A single arginine projected from a helix of the target, a bacterial protein of the nuclear transport factor 2 family. It was the only positively charged side chain in a site otherwise made largely of small, polar and hydrophobic residues.

Target sequence: MTESIIVRVVNQYMAAWNTADAGIRNGLLRDCWSERGNYIDPTVVLAGRDALAMHIAQVQSRRPGAKLEFMSGVDVHHNVVRFLWRLVRADGTAGETSIDFGEIGSDLKLTKIVGFFGAVPMLPK

The starting design was a 64-residue helical minibinder: NKNKTYMERFIEQYAEYTKLKDQVEAKEGPKVLKKVEEELEEKFGESSDFYKESGKYLKKVLGL

Co-folded model of the target and the binder:
């Protein structure tokens, strides 16, 4: 599995978050997300492509004009990925940098994304 | 366009790419489209600009 194909899959995923057109979003998710793929972040746990598509639409409804911006390239090894991103609001302000980890299945689509928001906790004293 | 983000450009290229694929299918049928899709992956699958390069190729196939 070539790194360039995996990077394209992550780009398709990020593009799905960055379009208000449901038809384009659904097409991108069919290309990049396994039908039963799992999405996990601090606020939700979602099973399946349809649940993710609905969640993206709901987030966009609550945050009109907001976009996700890559804060890094896509780091790849084996069939796993990580990348940094941030939310940029319609007024141009940005949220904290966040990290996603992902897994690519044998169908060359994401089977899992696990996101962590904001700064990594400090070491305990 | 210097005012467009990387993702905005990616989405525009994807939208044009899907529109052009629909036109190939309408004109030449689904078997020709599938062969063309295989050619696109062979030619551009390693490209960071897959949708942009594929769109140019599809325009040539359509005579545009």
């Amino acid at each position: 599995m070539t790194e360039s194909i995996i990077v394209r899959v992550v780009n398709q995923y990020m593009a799905a978050w960055n379009t208000a057109d449901a038809g384009i979003r659904n097409g991108l998710l069919r290309d990049c997300w396994s039908e039963r793929g799992n999405y996990i972040d601090p606020t939700v746990v979602l099973a399946g492509r349809d649940a993710l598509a609905m969640h993206i639409a709901q987030v966009q409804s609550r945050r009109p004009g907001a976009k996700l911006e890559f804060m890094s390239g896509v780091d790849v090894h084996h069939n796993v990925v990580r990348f940094l991103w941030r939310l940029v609001r319609a007024d141009g302000t940005a949220g904290e940098t966040s990290i996603d980890f992902g897994e690519i299945g044998s169908d060359l689509k994401l089977t899992k994304i696990v996101g962590f928001f904001g700064a990594v906790p400090m070491l305990p004293k | 366009n210097k005012n467009k983000t990387y993702m905005e450009r990616f989405i525009e290229q994807y939208a044009e790419y899907t529109k052009l694929k629909d036109q190939v299918e309408a004109k030449e049928g689904p078997k020709v489209l599938k062969k063309v899709e295989e050619e696109l992956e062979e030619k551009f699958g390693e490209s960071s600009d897959f949708y942009k390069e594929s769109g140019k190729y599809l325009k040539k196939v359509l005579g545009l």

All structures and binding outcomes described here were computed predictions, and none was measured. Each round applied substitutions to the best design so far, and numbered positions always refer to the binder.

Round 1 changed F to Y at position 10, I to N at 11 and F to Y at 50. On the target, the first phenylalanine had touched N11, Q12 and A15, the isoleucine A15, N18 and T19, and the second phenylalanine R8. The prediction was that binding fell sharply. No reliable complex emerged, perhaps because all three substitutions made packing surfaces more polar.

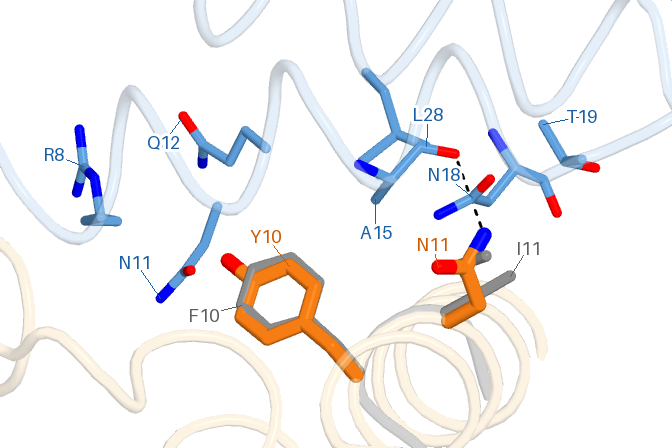
F to Y at 10 and I to N at 11 (old side chains gray, new orange), with target N11, Q12, A15 and N18 in blue. Only one of the repeated predictions is pictured each time, with dashes for its possible hydrogen bonds; the text follows the consensus of the predictions, so the two can differ.

Round 2 combined I to N at position 11, G to Y at 45 and F to Q at 50. The loop glycine had grazed target S4, I5 and R8, while the other two packed as before. Modelled binding went far down, leaving no dependable pose. Losing two hydrophobic side chains was a plausible cause.

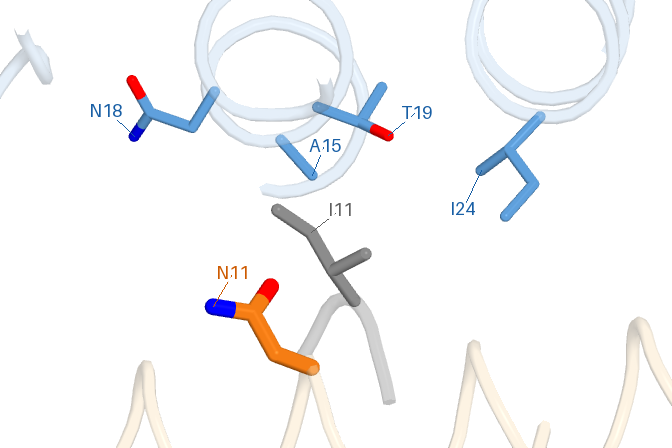
I to N at 11, beside target A15, N18 and T19.

Round 3 changed F to T at position 10, G to W at 45 and E to N at 46, where glutamate had touched target T2 and hydrogen-bonded to S4. This variant was expected to bind far more weakly than the start. Its placement was uncertain, but lost aromatic packing or a crowded loop could have contributed.

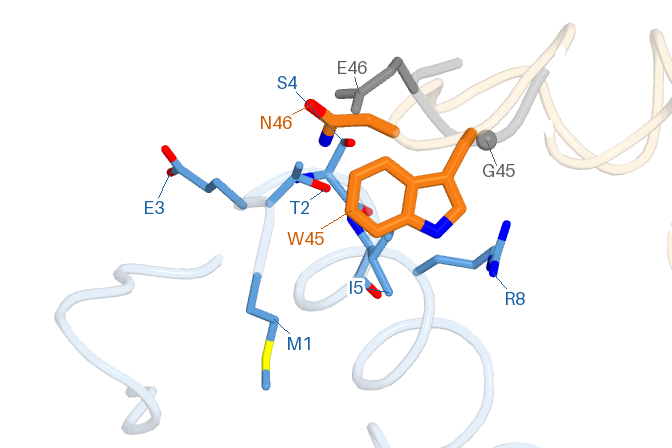
G to W at 45 and E to N at 46, overlaid on the earlier pose near target T2, S4 and R8.

Round 4 brought F to L at position 10, G to Y at 45 and Y to W at 51, whose tyrosine had hydrogen-bonded to target Q12. The computed verdict was a steep loss of binding. No trustworthy pose remained, and the two enlarged side chains may have been hard to accommodate.

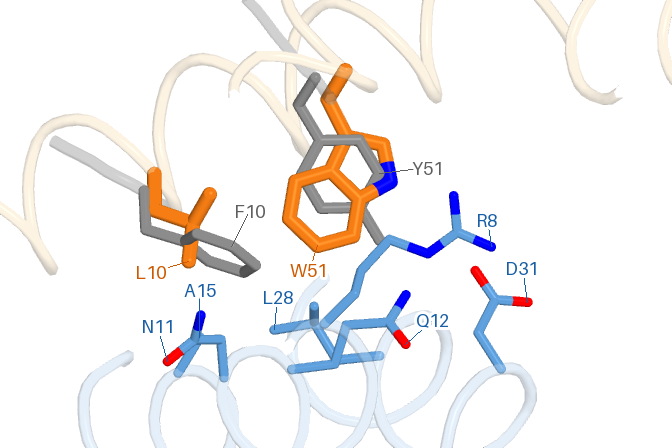
F to L at 10 and Y to W at 51, around target N11, Q12 and A15.

Round 5 changed Y to N at position 6, I to N at 11 and Y to T at 51. Binder Y6 had hydrogen-bonded to target N11 and rested against F70. Predicted binding dropped heavily, with no settled arrangement. Small polar residues probably could not replace the lost packing.

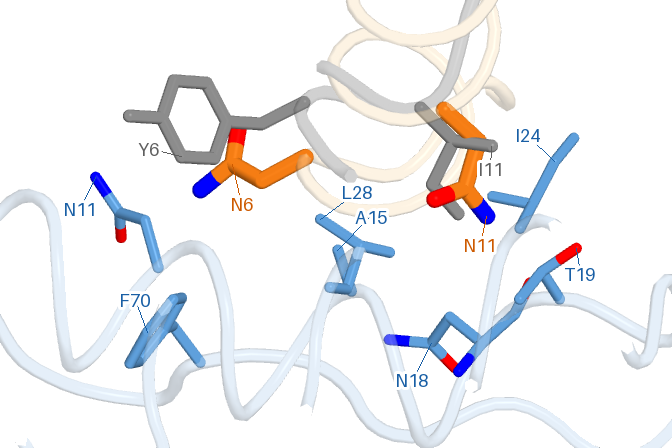
Y to N at 6 and I to N at 11, overlaid on the earlier pose near target N11, A15 and F70.

Round 6 introduced E to L at position 8, A to L at 15 and F to L at 50. The glutamate had lacked a steady partner, the alanine had brushed target I24, and the phenylalanine had lain against target R8. Binding was expected to be weaker than the start's. Leucines 15 and 50 packed against those same partners, but the binder shifted. Despite new hydrogen bonds elsewhere, its M7 lost target N11 and N18 and its I11 lost target T19, which may have outweighed the gains.

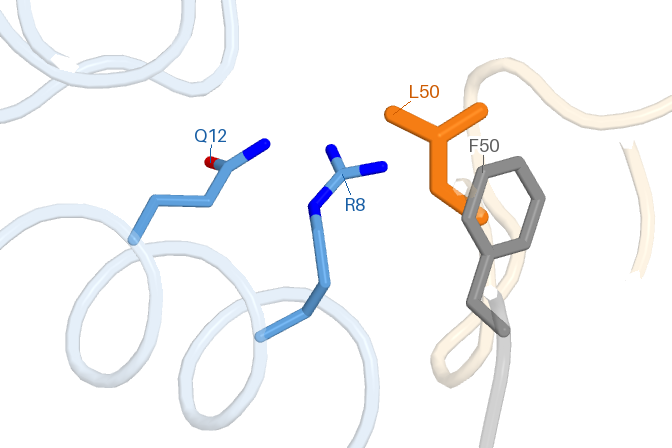
F to L at 50, beside target R8 and Q12.

Round 7 changed M to F at position 7, I to L at 11 and E to F at 41. The methionine had nestled among target N11, M14, A15, N18 and F70, and the glutamate had formed a salt bridge with target R8. The forecast was much weaker binding, without a credible pose. Hydrophobicity alone apparently could not substitute for shape and charge pairing.

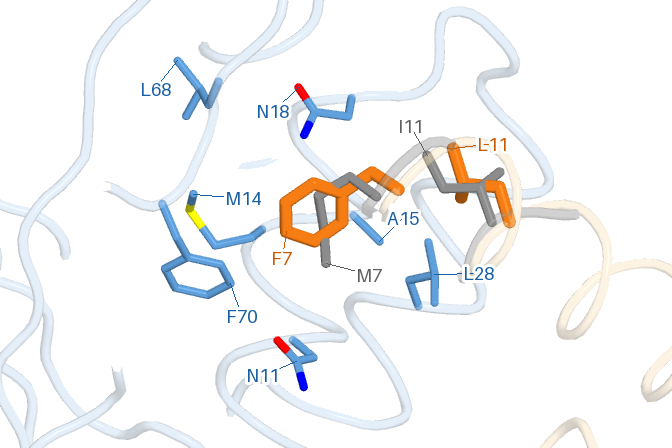
M to F at 7 and I to L at 11, near target M14, A15, N18 and F70.

Round 8 made Y to Q at position 6, Y to F at 14 and A to H at 15. Binder Y14 had contacted target I24 and L28 and hydrogen-bonded to the G27 backbone. Computed binding went down. Both new rings met target I24, but the glutamine made no lasting contact, and losing both tyrosines' hydrogen bonds offered a likely explanation.

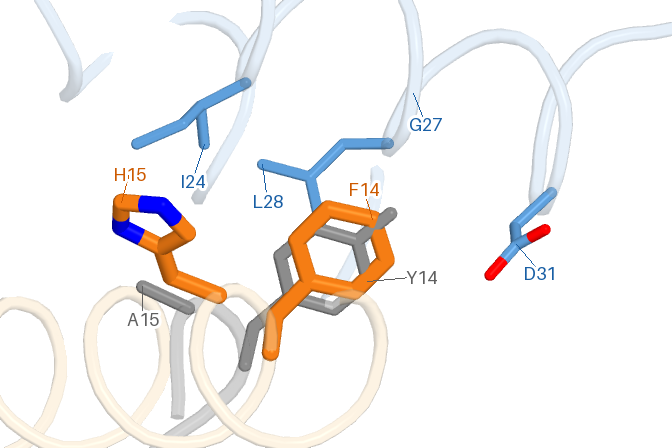
Y to F at 14 and A to H at 15, facing target I24, G27 and L28.

Round 9 changed Q to D at position 13 and D to E at 49, neither of which had steadily touched the target. This variant was expected to bind more strongly than the start, and became the best design so far. The new residues also lacked steady partners, so direct contacts did not explain the gain. Elsewhere, binder Y14 gained a hydrogen bond to target D31, while binder Y51 lost its packing against target Q12.

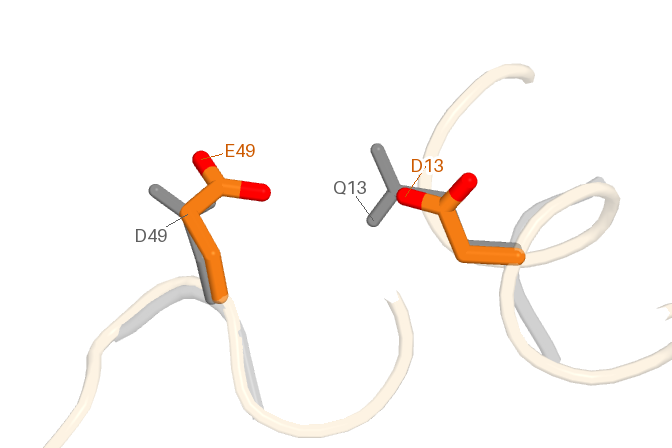
Q to D at 13 and D to E at 49, with no target residue close enough to draw.

Round 10 combined Y to F at position 6, E to K at 42 and E to D at 46. The tyrosine had hydrogen-bonded to target N11, glutamate 42 had no regular partner, and glutamate 46 had engaged target M1 and S4. The prediction was that binding rose, and all three were carried forward. Binder F6 still packed against target N11, and binder D46 kept only the bond to S4. Fewer contacts could not account for the rise, although the lysine, also without a partner, might have acted through longer-range electrostatics.

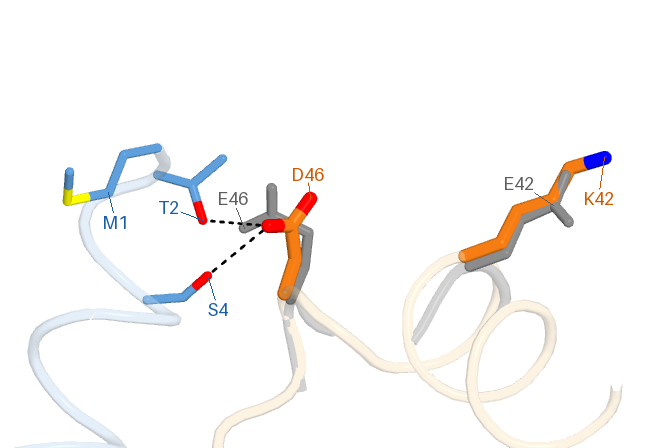
E to D at 46 and E to K at 42, with target M1, T2 and S4.

Round 11 changed M to L at position 7, Y to W at 14 and F to E at 50. On the target, the methionine had touched N11, M14 and A15, the tyrosine I24, G27, L28 and D31, and the phenylalanine R8. Modelled binding declined steeply. Binder E50 formed a salt bridge with target R8 as binder E41 lost its own, and the tryptophan lacked the tyrosine's bonds to the target backbone. The new charge pair seemingly just displaced an existing one.

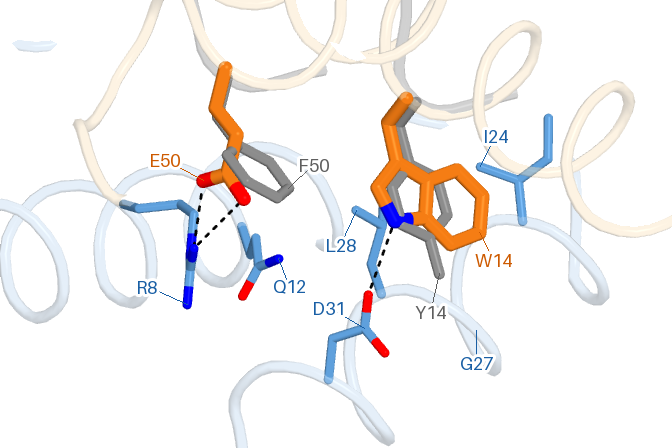
Y to W at 14 and F to E at 50, with target R8, L28 and D31.

Round 12 made F to I at position 10 and I to V at 11, both over target A15, with G to A at 45, whose backbone had bonded to target S4. Expected binding was far weaker than for the best design so far. The isoleucine reached only target A15, the valine exchanged target N18 for I24, and the alanine's backbone bonded to target R8. The smaller residues at 10 and 11 probably covered the helix less well.

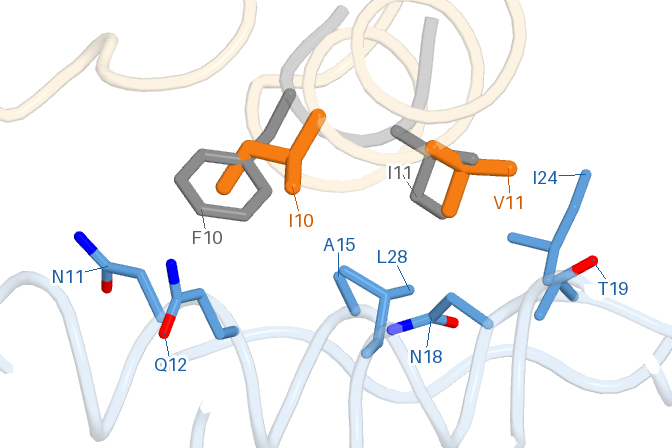
F to I at 10 and I to V at 11, over target N11, Q12, A15 and T19.

Round 13 changed A to V at position 15, D to M at 46 and F to L at 50, whose respective target partners had been I24, S4 and R8. The computed result was a large fall in binding, with no convincing pose. Removing the side chain that bonded to S4 may have contributed.

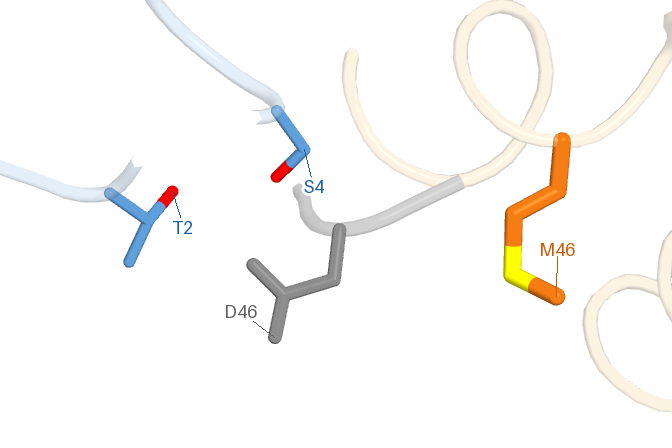
D to M at 46, overlaid on the earlier pose beside target T2 and S4.

Round 14 brought I to G at position 11, E to Q at 41 and G to Q at 45, residues that had met target A15, R8 and S4, respectively. Predicted binding went sharply down, and the binder could not be placed reliably. Glycine presumably cost packing and helix stability, while glutamine could not form the salt bridge.

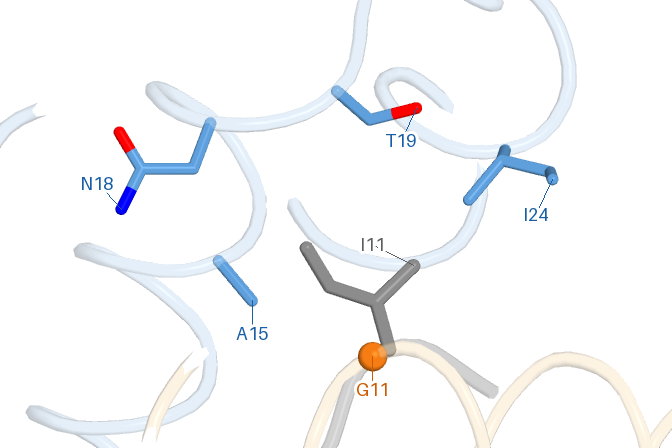
I to G at 11, opposite target A15, N18 and T19.

Round 15 changed I to Y at position 11, Y to F at 14 and A to S at 15, a cluster that had faced target residues from A15 to D31. This variant was expected to bind far less well than the best design so far. Without a secure pose, crowding at 11 and the missing hydroxyl at 14 remained tentative explanations.

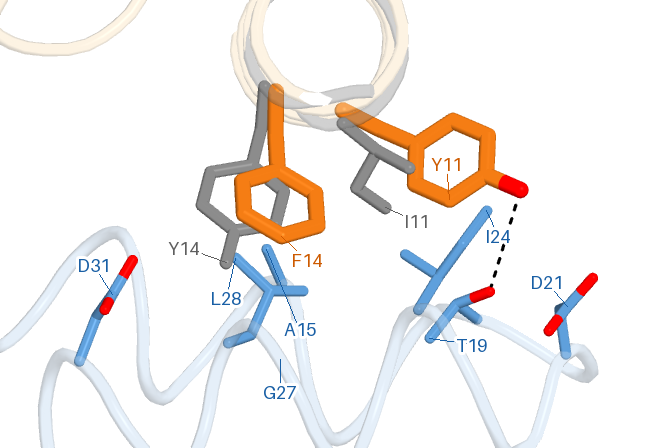
I to Y at 11 and Y to F at 14, near target T19, I24 and D31.

Round 16 made F to Y at position 6, D to E at 46 and Y to H at 51, whose respective target partners had been N11, S4 and Q12. The forecast was stronger binding, and all three were kept. The tyrosine regained its hydrogen bond to target N11, the glutamate bonded to target T2 and S4, and the histidine retained the Q12 bond while packing against target R8 and Q12. This richer polar network probably helped, though no substitution was isolated.

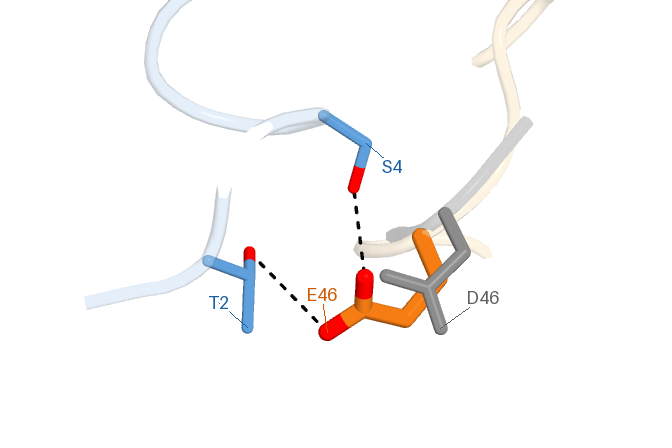
D to E at 46, beside target T2 and S4.

Round 17 changed Y to R at position 6, F to A at 10 and I to V at 11, which together had covered target N11, Q12, A15, N18 and T19. Modelled binding fell greatly, and no clear pose formed. Too much packing surface had probably been removed from the binder's first helix.

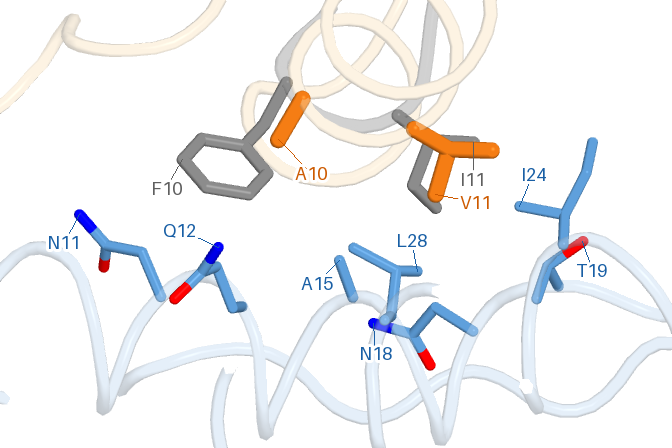
F to A at 10 and I to V at 11, facing target N11, Q12, A15 and N18.

Round 18 combined F to T at position 10, Y to N at 14 and E to N at 46, previously seated around target Q12, L28 and S4, respectively. Binding was expected to be much weaker than for the best design so far. The pose was unresolved, plausibly because three separate contact patches were disturbed at once.

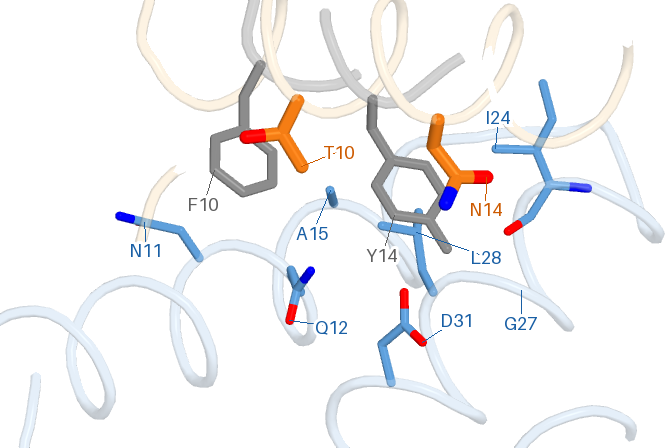
F to T at 10 and Y to N at 14, with target Q12, A15, L28 and D31.

The best design overall came from round 16: NKNKTYMERFIEDYAEYTKLKDQVEAKEGPKVLKKVEEELEKKFGESSEFHKESGKYLKKVLGL

It had a confidently modelled interface and was predicted to bind far better than the start. Because positions 6 and 46 had reverted, its net substitutions were Q to D at 13, E to K at 42, D to E at 49 and Y to H at 51. Only the histidine steadily touched the target.

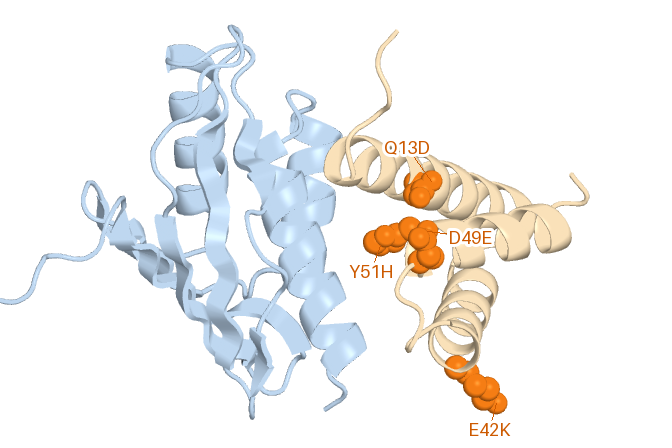
The final complex, with the target pale blue, the binder pale orange and side chains differing from the start as orange spheres.

Against this target, the predictions favored a binder whose first helix placed a flexible M7, an aromatic F10 and a branched I11 around target A15. Tyrosines flanked this hydrophobic core, with Y14 packing and hydrogen-bonding around target L28 and D31, and Y6 meeting target N11, where phenylalanine was also tolerated. Target R8 was best served by an acid at 41 and a phenyl ring at 50, target S4 by an acid at 46, and target Q12 by a hydrogen-bonding ring at 51. The predictions disfavored variants that reshaped the core or made it polar, removed the salt bridge from 41, or enlarged binder A15 or G45, although these preferences were all inferred from substitutions made in groups.